Side-chain changes in a minibinder against rat cubilin

The target is a CUB domain of cubilin from Rattus norvegicus.

Target sequence: CGGMLRGEGFFRSPFYPNAYPGRRTCRWTISQPQRQVVLLNFTDFQIGSSASCDTDYIEIGPSSVLGSPGNEKFCSSNIPSFITSVYNILYVTFVKSSSMENRGFTAKFSSD

Starting binder sequence: NHLSDAERRRRATATIEAVQRRNGLDDSSPAMQGYRALLRGMGTDELVRRARRVYRLWRRALRRRAQ

Predicted structure:
């Protein structure tokens, strides 16, 4: 799961919409031409049930290093419909470190 | 141009922050604070260019969603 994404398209958590009972980390790198910015549009999102995003979450931001400044965690059903980057590269990391059942997510990406 | 670098930066930064607020990030969030730090390190021409693209792409996405 994960990988390099370019242009326009869709991606989703593994086994969406079915839960995967094990632990998983998936990393997508959305890499667009240098002068462009990235738009993400989440069309479905359900990851965990805790408001604290401690175990199961998606982290989105300008750095591949989790917890870095500018990155944000999202969980439960609380994610904005649209997320924009400032740079041409945006990292998306799905973390599942609990056995809790999650539907996961679907997302559309594009650039301009 | 007739605008100072400081004014061009202020307008570009405000544009990016406004889009992020409309996308649900509030001013106290760690991500918003991180964006501000990133923007402070960016040159003025690059900042202005990226702000225009962020706004244009976001506006286009809103129109498509309303269809």
């Amino acid at each position: 799961c994960g990988g390099m994404l370019r242009g326009e398209g869709f991606f989703r958590s593994p086994f969406y919409p079915n839960a995967y009972p094990g632990r998983r980390t998936c990393r997508w790198t959305i890499s667009q031409p240098q002068r462009q910015v990235v738009l993400l549009n989440f069309t479905d999102f359900q990851i965990g049930s805790s408001a604290s995003c401690d175990t199961d979450y998606i982290e989105i931001g300008p750095s591949s290093v989790l917890g870095s400044p500018g990155n944000e965690k999202f969980c439960s059903s609380n994610i904005p419909s649209f997320i924009t980057s400032v740079y041409n590269i945006l990292y998306v990391t799905f973390v599942k470190s609990s056995s809790m059942e999650n539907r996961g997510f679907t997302a559309k990406f594009s650039s301009d | 141009n007739h605008l100072s670098d400081a004014e061009r930066r202020r307008r570009a930064t405000a544009t990016i922050e406004a889009v992020q607020r409309r996308n649900g990030l509030d001013d106290s969030s760690p991500a918003m604070q991180g964006y501000r730090a990133l923007l402070r390190g960016m040159g003025t021409d690059e900042l202005v260019r990226r702000a225009r693209r962020v706004y244009r792409l976001w506006r286009r996405a809103l129109r498509r969603r309303a269809q």

All structures and outcomes here come from comparing computer predictions, and none has been measured.

The first round makes the change L38F in the binder's second helix, where leucine rests against the target's P62 and Y87. Predicted binding deteriorates sharply, and the variant cannot be placed reliably on the target. A rigid aromatic ring may be too bulky for the space that leucine fills. The starting sequence remains the working design, the best so far and the basis for the next change.

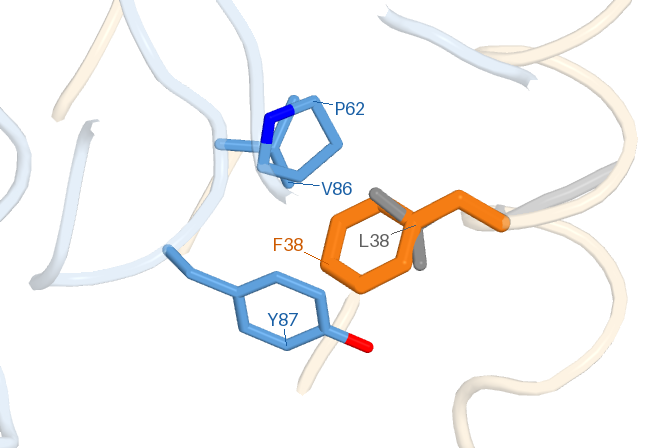
L38F overlaid on the working design's pose near target P62, V86 and Y87, with the old side chain gray, the new one orange and target residues blue. Here and below, any dashes link polar atoms that lie close in one sampled model; the discussion ignores those that don't recur across predictions.

Next comes E46V, at a third-helix glutamate that only grazes the target's Y87. The change appears detrimental to predicted binding, and no dependable complex emerges. So slight a contact explains little, although valine's branched side chain suits a helix less well than glutamate does. E46 stays.

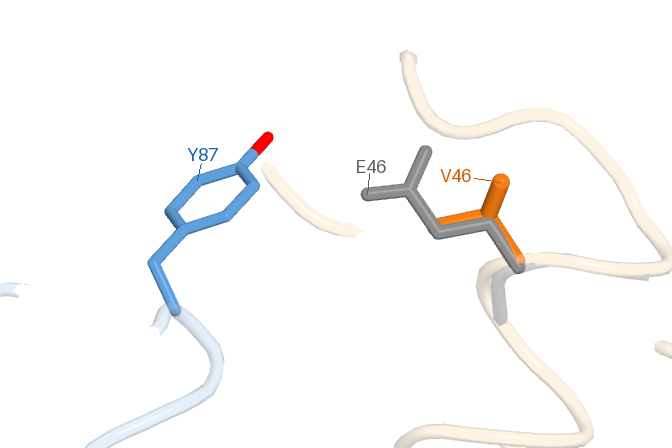
E46V overlaid on the working design's pose beside target Y87.

R65A shortens an arginine near the end of the third helix that lies against the target's F82. It leaves the design about as good a binder in the prediction. Alanine still touches F82, which suggests that this contact needs neither a long side chain nor a charge. Elsewhere, binder N23 gains a hydrogen bond to target T84 while binder Y35 loses one. The change is not kept.

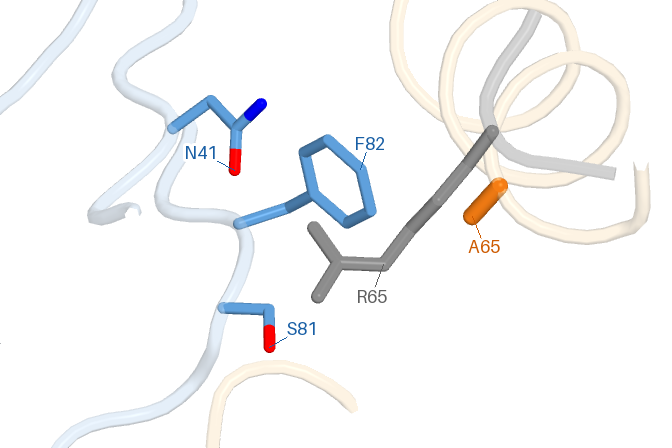
R65A with target N41, S81 and F82.

R49L replaces a third-helix arginine whose positive charge sits close to that of the target's R35. Set against the working design, its computed binding is roughly equivalent. Leucine removes the like-charge pairing and leans on R35, but that relief alone seems to bring little. The working design keeps R49.

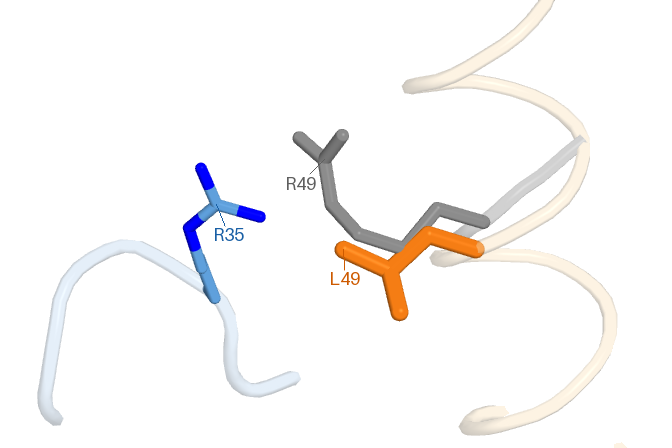
R49L beside target R35.

L39M alters a second-helix leucine that contacts the target's V86. Predicted binding is far better than that of the working design. The methionine itself has no lasting contact with the target. Instead, binder I16 now reaches target V86, binder P30 meets target E72, and binder R50 shifts its packing from target V86 to V37. The benefit is probably indirect, with the flexible, unbranched methionine letting the helices settle differently. L39M is carried forward.

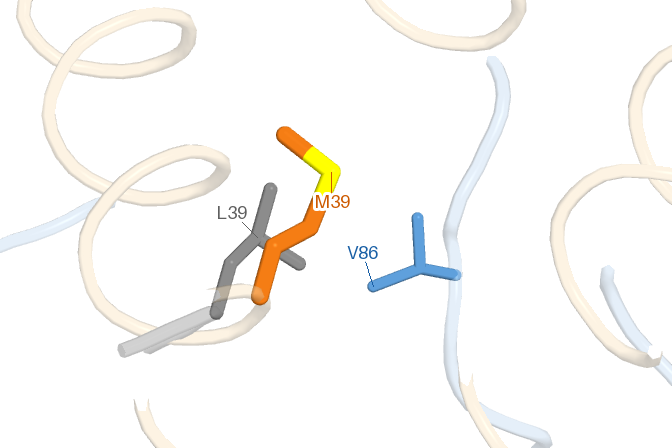
L39M beside target V86.

R49D returns to the binder's R49, which now touches the target's like-charged R35. Here, predicted binding improves. The aspartate forms a salt bridge with R35, although a few contacts elsewhere lapse, including a salt bridge from binder R53 to target D112. Since leucine made little difference here before L39M was added, the gain plausibly comes from supplying an opposite charge. R49D joins the working design.

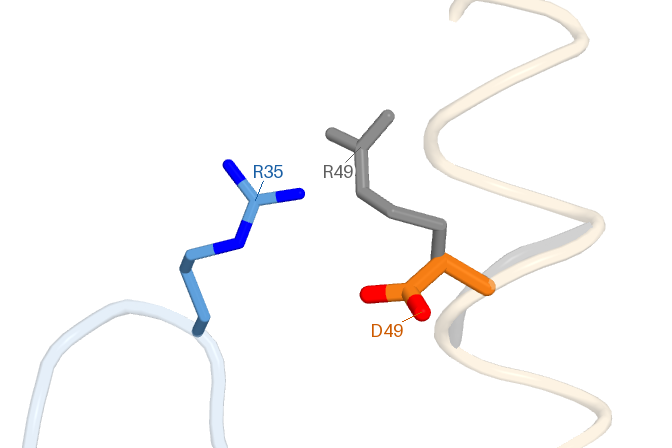
R49D beside target R35.

One helical turn along, R53N replaces an arginine that hydrogen-bonds to the backbone of target R35 and D112 and lies against both, as well as V37. The change appears highly detrimental to modelled binding, leaving the binder's position uncertain. Asparagine can also donate hydrogen bonds, but it is probably too short to span these two stretches of the target. R53 is retained.

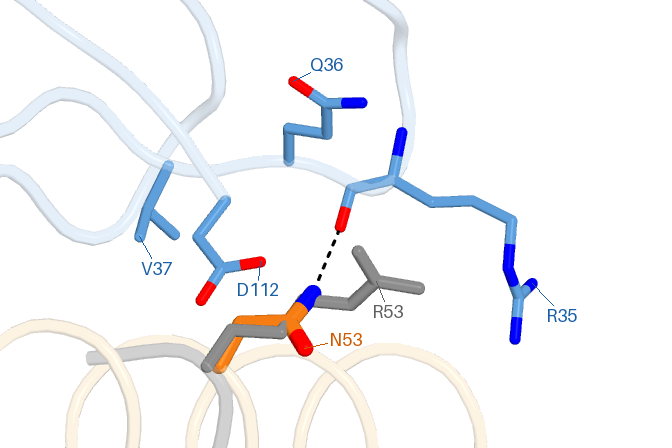
R53N with target R35, Q36, V37 and D112.

S29K changes a serine in the loop before the second helix, where it brushes the target's E72. The result is a weaker predicted binder. Lysine lies against E72 without forming a salt bridge, and binder P30 loses its own contact with that glutamate. The longer side chain may displace its neighbor, a cost that a new salt bridge between binder R60 and target E8 does not seem to offset. S29 stays.

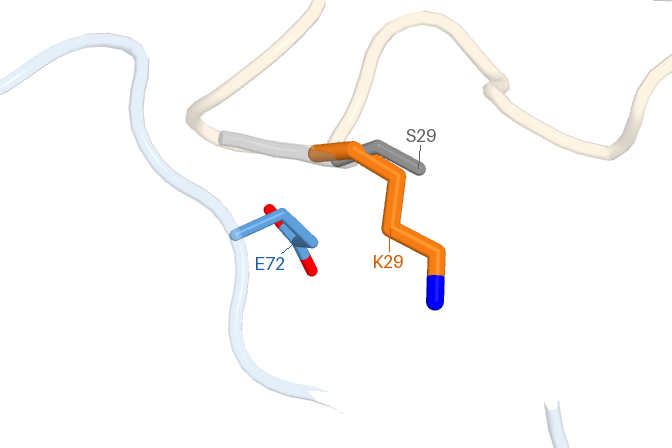
S29K beside target E72.

P30E swaps out that neighboring proline, which sits at the start of the second helix against target E72. Compared with the working design, its predicted binding is much worse, and no trustworthy bound arrangement is found. A negative charge next to E72 is likely to be repelled, and the proline's rigidity is lost too. The change is dropped.

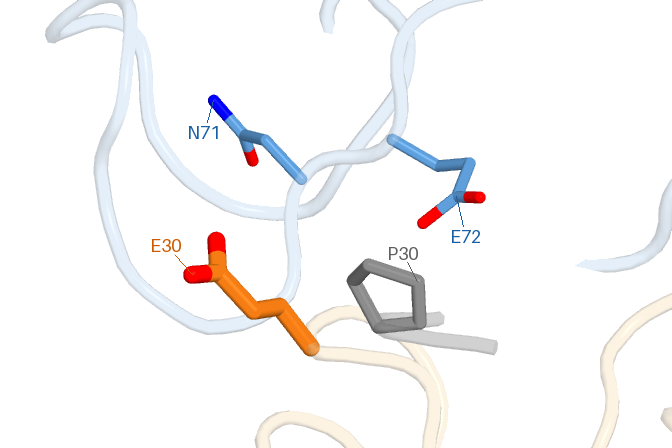
P30E with target N71 and E72.

P30K puts a positive charge in place of the same proline beside target E72. Computed binding is worse than that of the working design. Residue 30 now hydrogen-bonds to E72 through its backbone, but the lysine makes no salt bridge. As both charges lose ground, proline's shape probably matters in itself, with repulsion perhaps explaining the larger loss for glutamate. P30 remains.

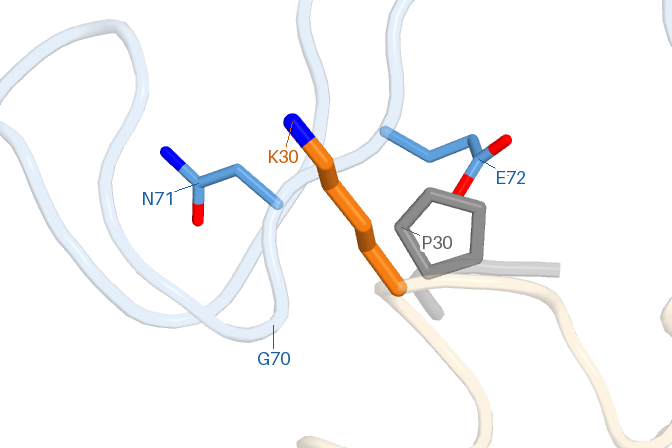
P30K with target G70, N71 and E72.

G34A adds a methyl group to a second-helix glycine that lightly touches the target's G70. Predicted binding deteriorates greatly. Yet the alanine sits against G70, binder Q20 gains a hydrogen bond to the backbone of target T84, and binder V54 meets target V86. These contacts do not explain the loss, though the helix may need to approach the target loop more closely than a methyl allows. G34 is kept.

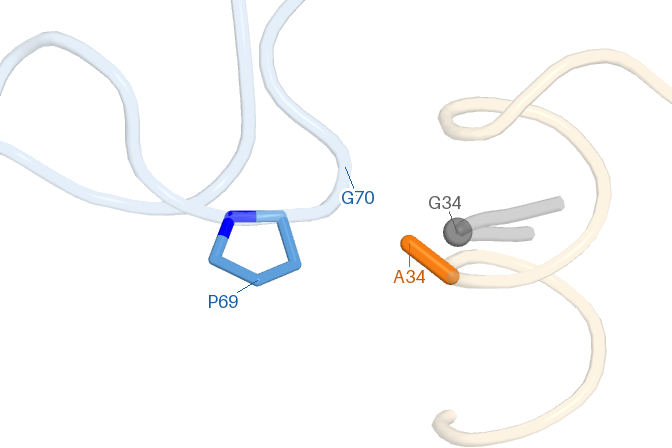
G34A with target P69 and G70.

E46W places a large aromatic residue at the binder glutamate that skims target Y87. It appears strongly detrimental to predicted binding, and the complex is no longer modelled with confidence. Valine and tryptophan differ widely in size but both lack a charge, so this position may favor a polar or acidic residue. The working design is unchanged.

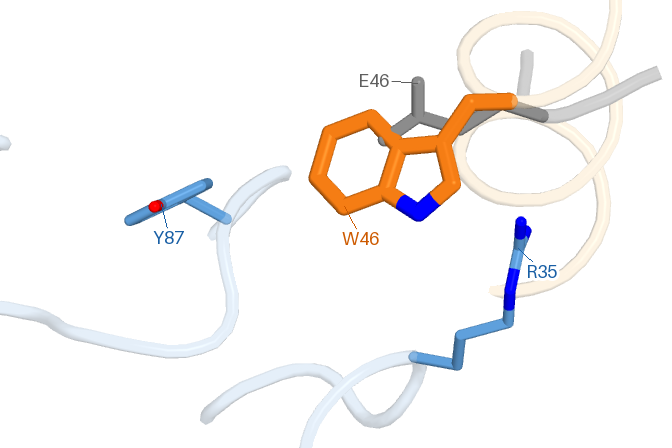
E46W with target R35 and Y87.

L57E changes a third-helix leucine nestled between two target strands, against V37, V38 and L39 on one and S110, S111 and D112 on the other. It leaves a far weaker predicted binder, with no convincing placement on the target. Burying a carboxylate where leucine sat would strip it of water, and the nearby D112 probably repels it. L57 stays.

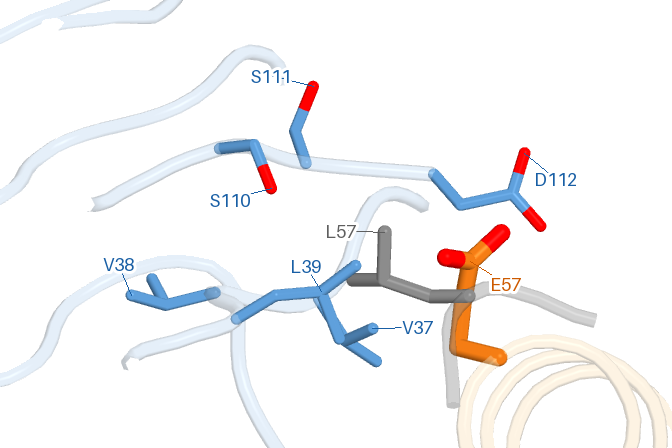
L57E with target V37, V38, L39, S110, S111 and D112.

A31L enlarges a second-helix alanine that touches target E72 and hydrogen-bonds to it through the binder's backbone. Against the working design, the variant is predicted to bind better. Leucine preserves both interactions, while binder S29 gains a hydrogen bond to E72, binder Q20 gains one to the backbone of target T84, and binder R50 meets target R35. Some packing on target Y87 and F82 is lost. The larger side chain may fill spare room and adjust how the binder sits. A31L is carried forward.

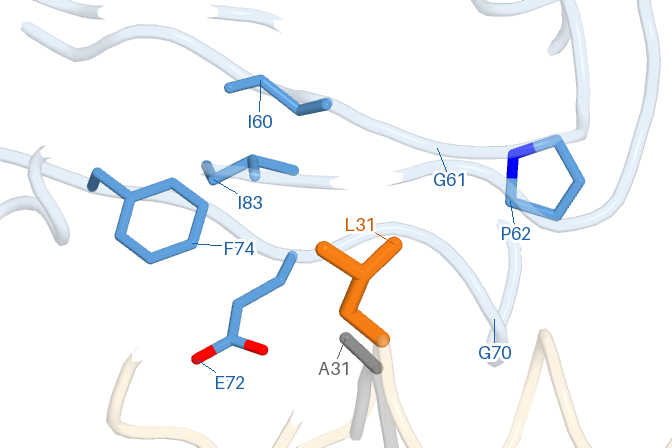
A31L with target I60, G61, P62, G70, E72, F74 and I83.

V54S replaces a third-helix valine in contact with the target's V37. Modelled binding deteriorates. Serine makes only glancing contact with target V37 and S85, and binder R50 no longer rests on target R35. A smaller, polar side chain probably leaves this hydrophobic spot poorly filled. V54 is retained.

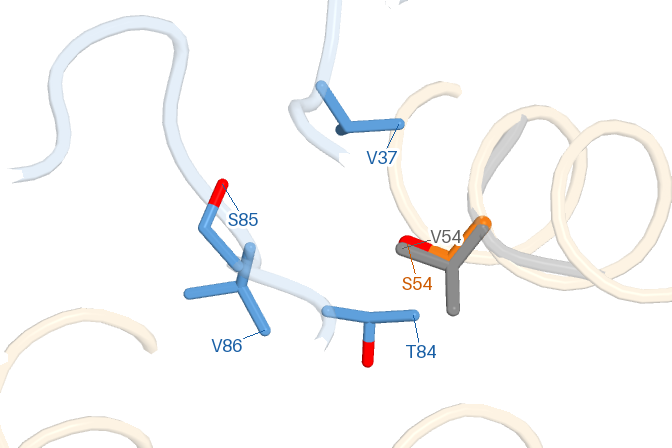
V54S with target V37, T84, S85 and V86.

R60L removes a third-helix arginine that hydrogen-bonds to the backbone of target S111. The change appears inconsequential for predicted binding. Leucine finds no consistent partner on the target, so the lost hydrogen bond seems to contribute little. With no clear gain, R60 stays.

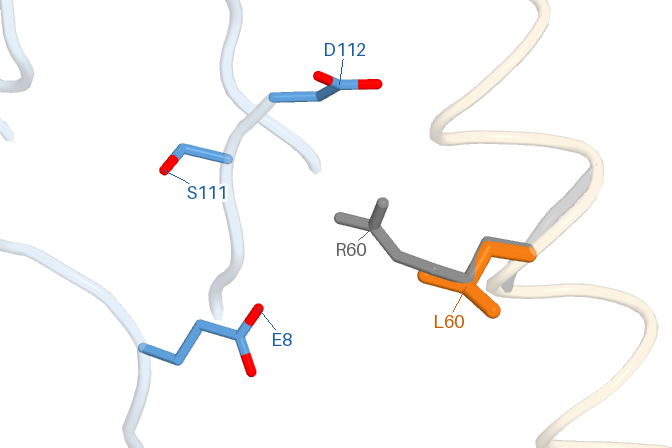
R60L with target E8, S111 and D112.

G34L brings a bulky side chain to the binder glycine that just reaches target G70. It leaves a much weaker binder in the prediction, one that cannot be positioned with any certainty. Together with the alanine result, this suggests that there is little room for a side chain here. G34 remains.

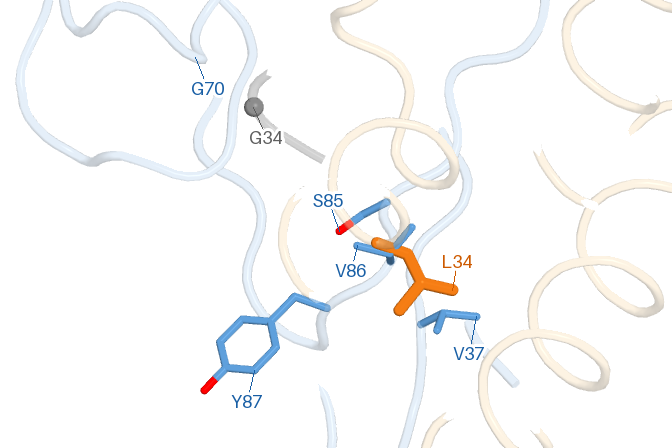
G34L overlaid on the working design's pose near target V37, G70, S85, V86 and Y87.

The best design overall is A31L/L39M/R49D. It is predicted to bind far better than the starting design, and its interface is modelled with confidence.

Final sequence: NHLSDAERRRRATATIEAVQRRNGLDDSSPLMQGYRALMRGMGTDELVDRARRVYRLWRRALRRRAQ

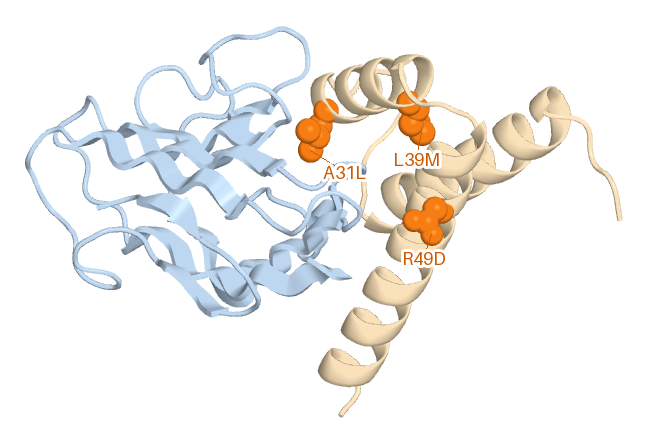
The whole final complex, with the target pale blue, the binder pale orange and the side chains of A31L/L39M/R49D as orange spheres.

Against this target, the predictions favor a third helix that combines hydrophobic packing with well-placed polar groups. Binder L57 and V54 cover the strand surface around target V37, the long R53 reaches the backbone of target R35 and D112, and an aspartate at 49 pairs with target R35. In the second helix they favor proline at 30 and leucine at 31 beside target E72, glycine at 34 facing target G70, leucine at 38 against target P62, and methionine at 39, apparently for an indirect effect. Binder Q20 and Y35 also hydrogen-bond to target T84 in the final model, though no round tests them.

The predictions disfavor extra bulk at binder positions 34 and 38, a charge replacing P30, lysine at 29, a hydrophobic residue at 46, a short side chain at 53, and polar or acidic replacements at 54 and 57. Positions 60 and 65 look more forgiving, since each gives up its arginine with little effect on predicted binding.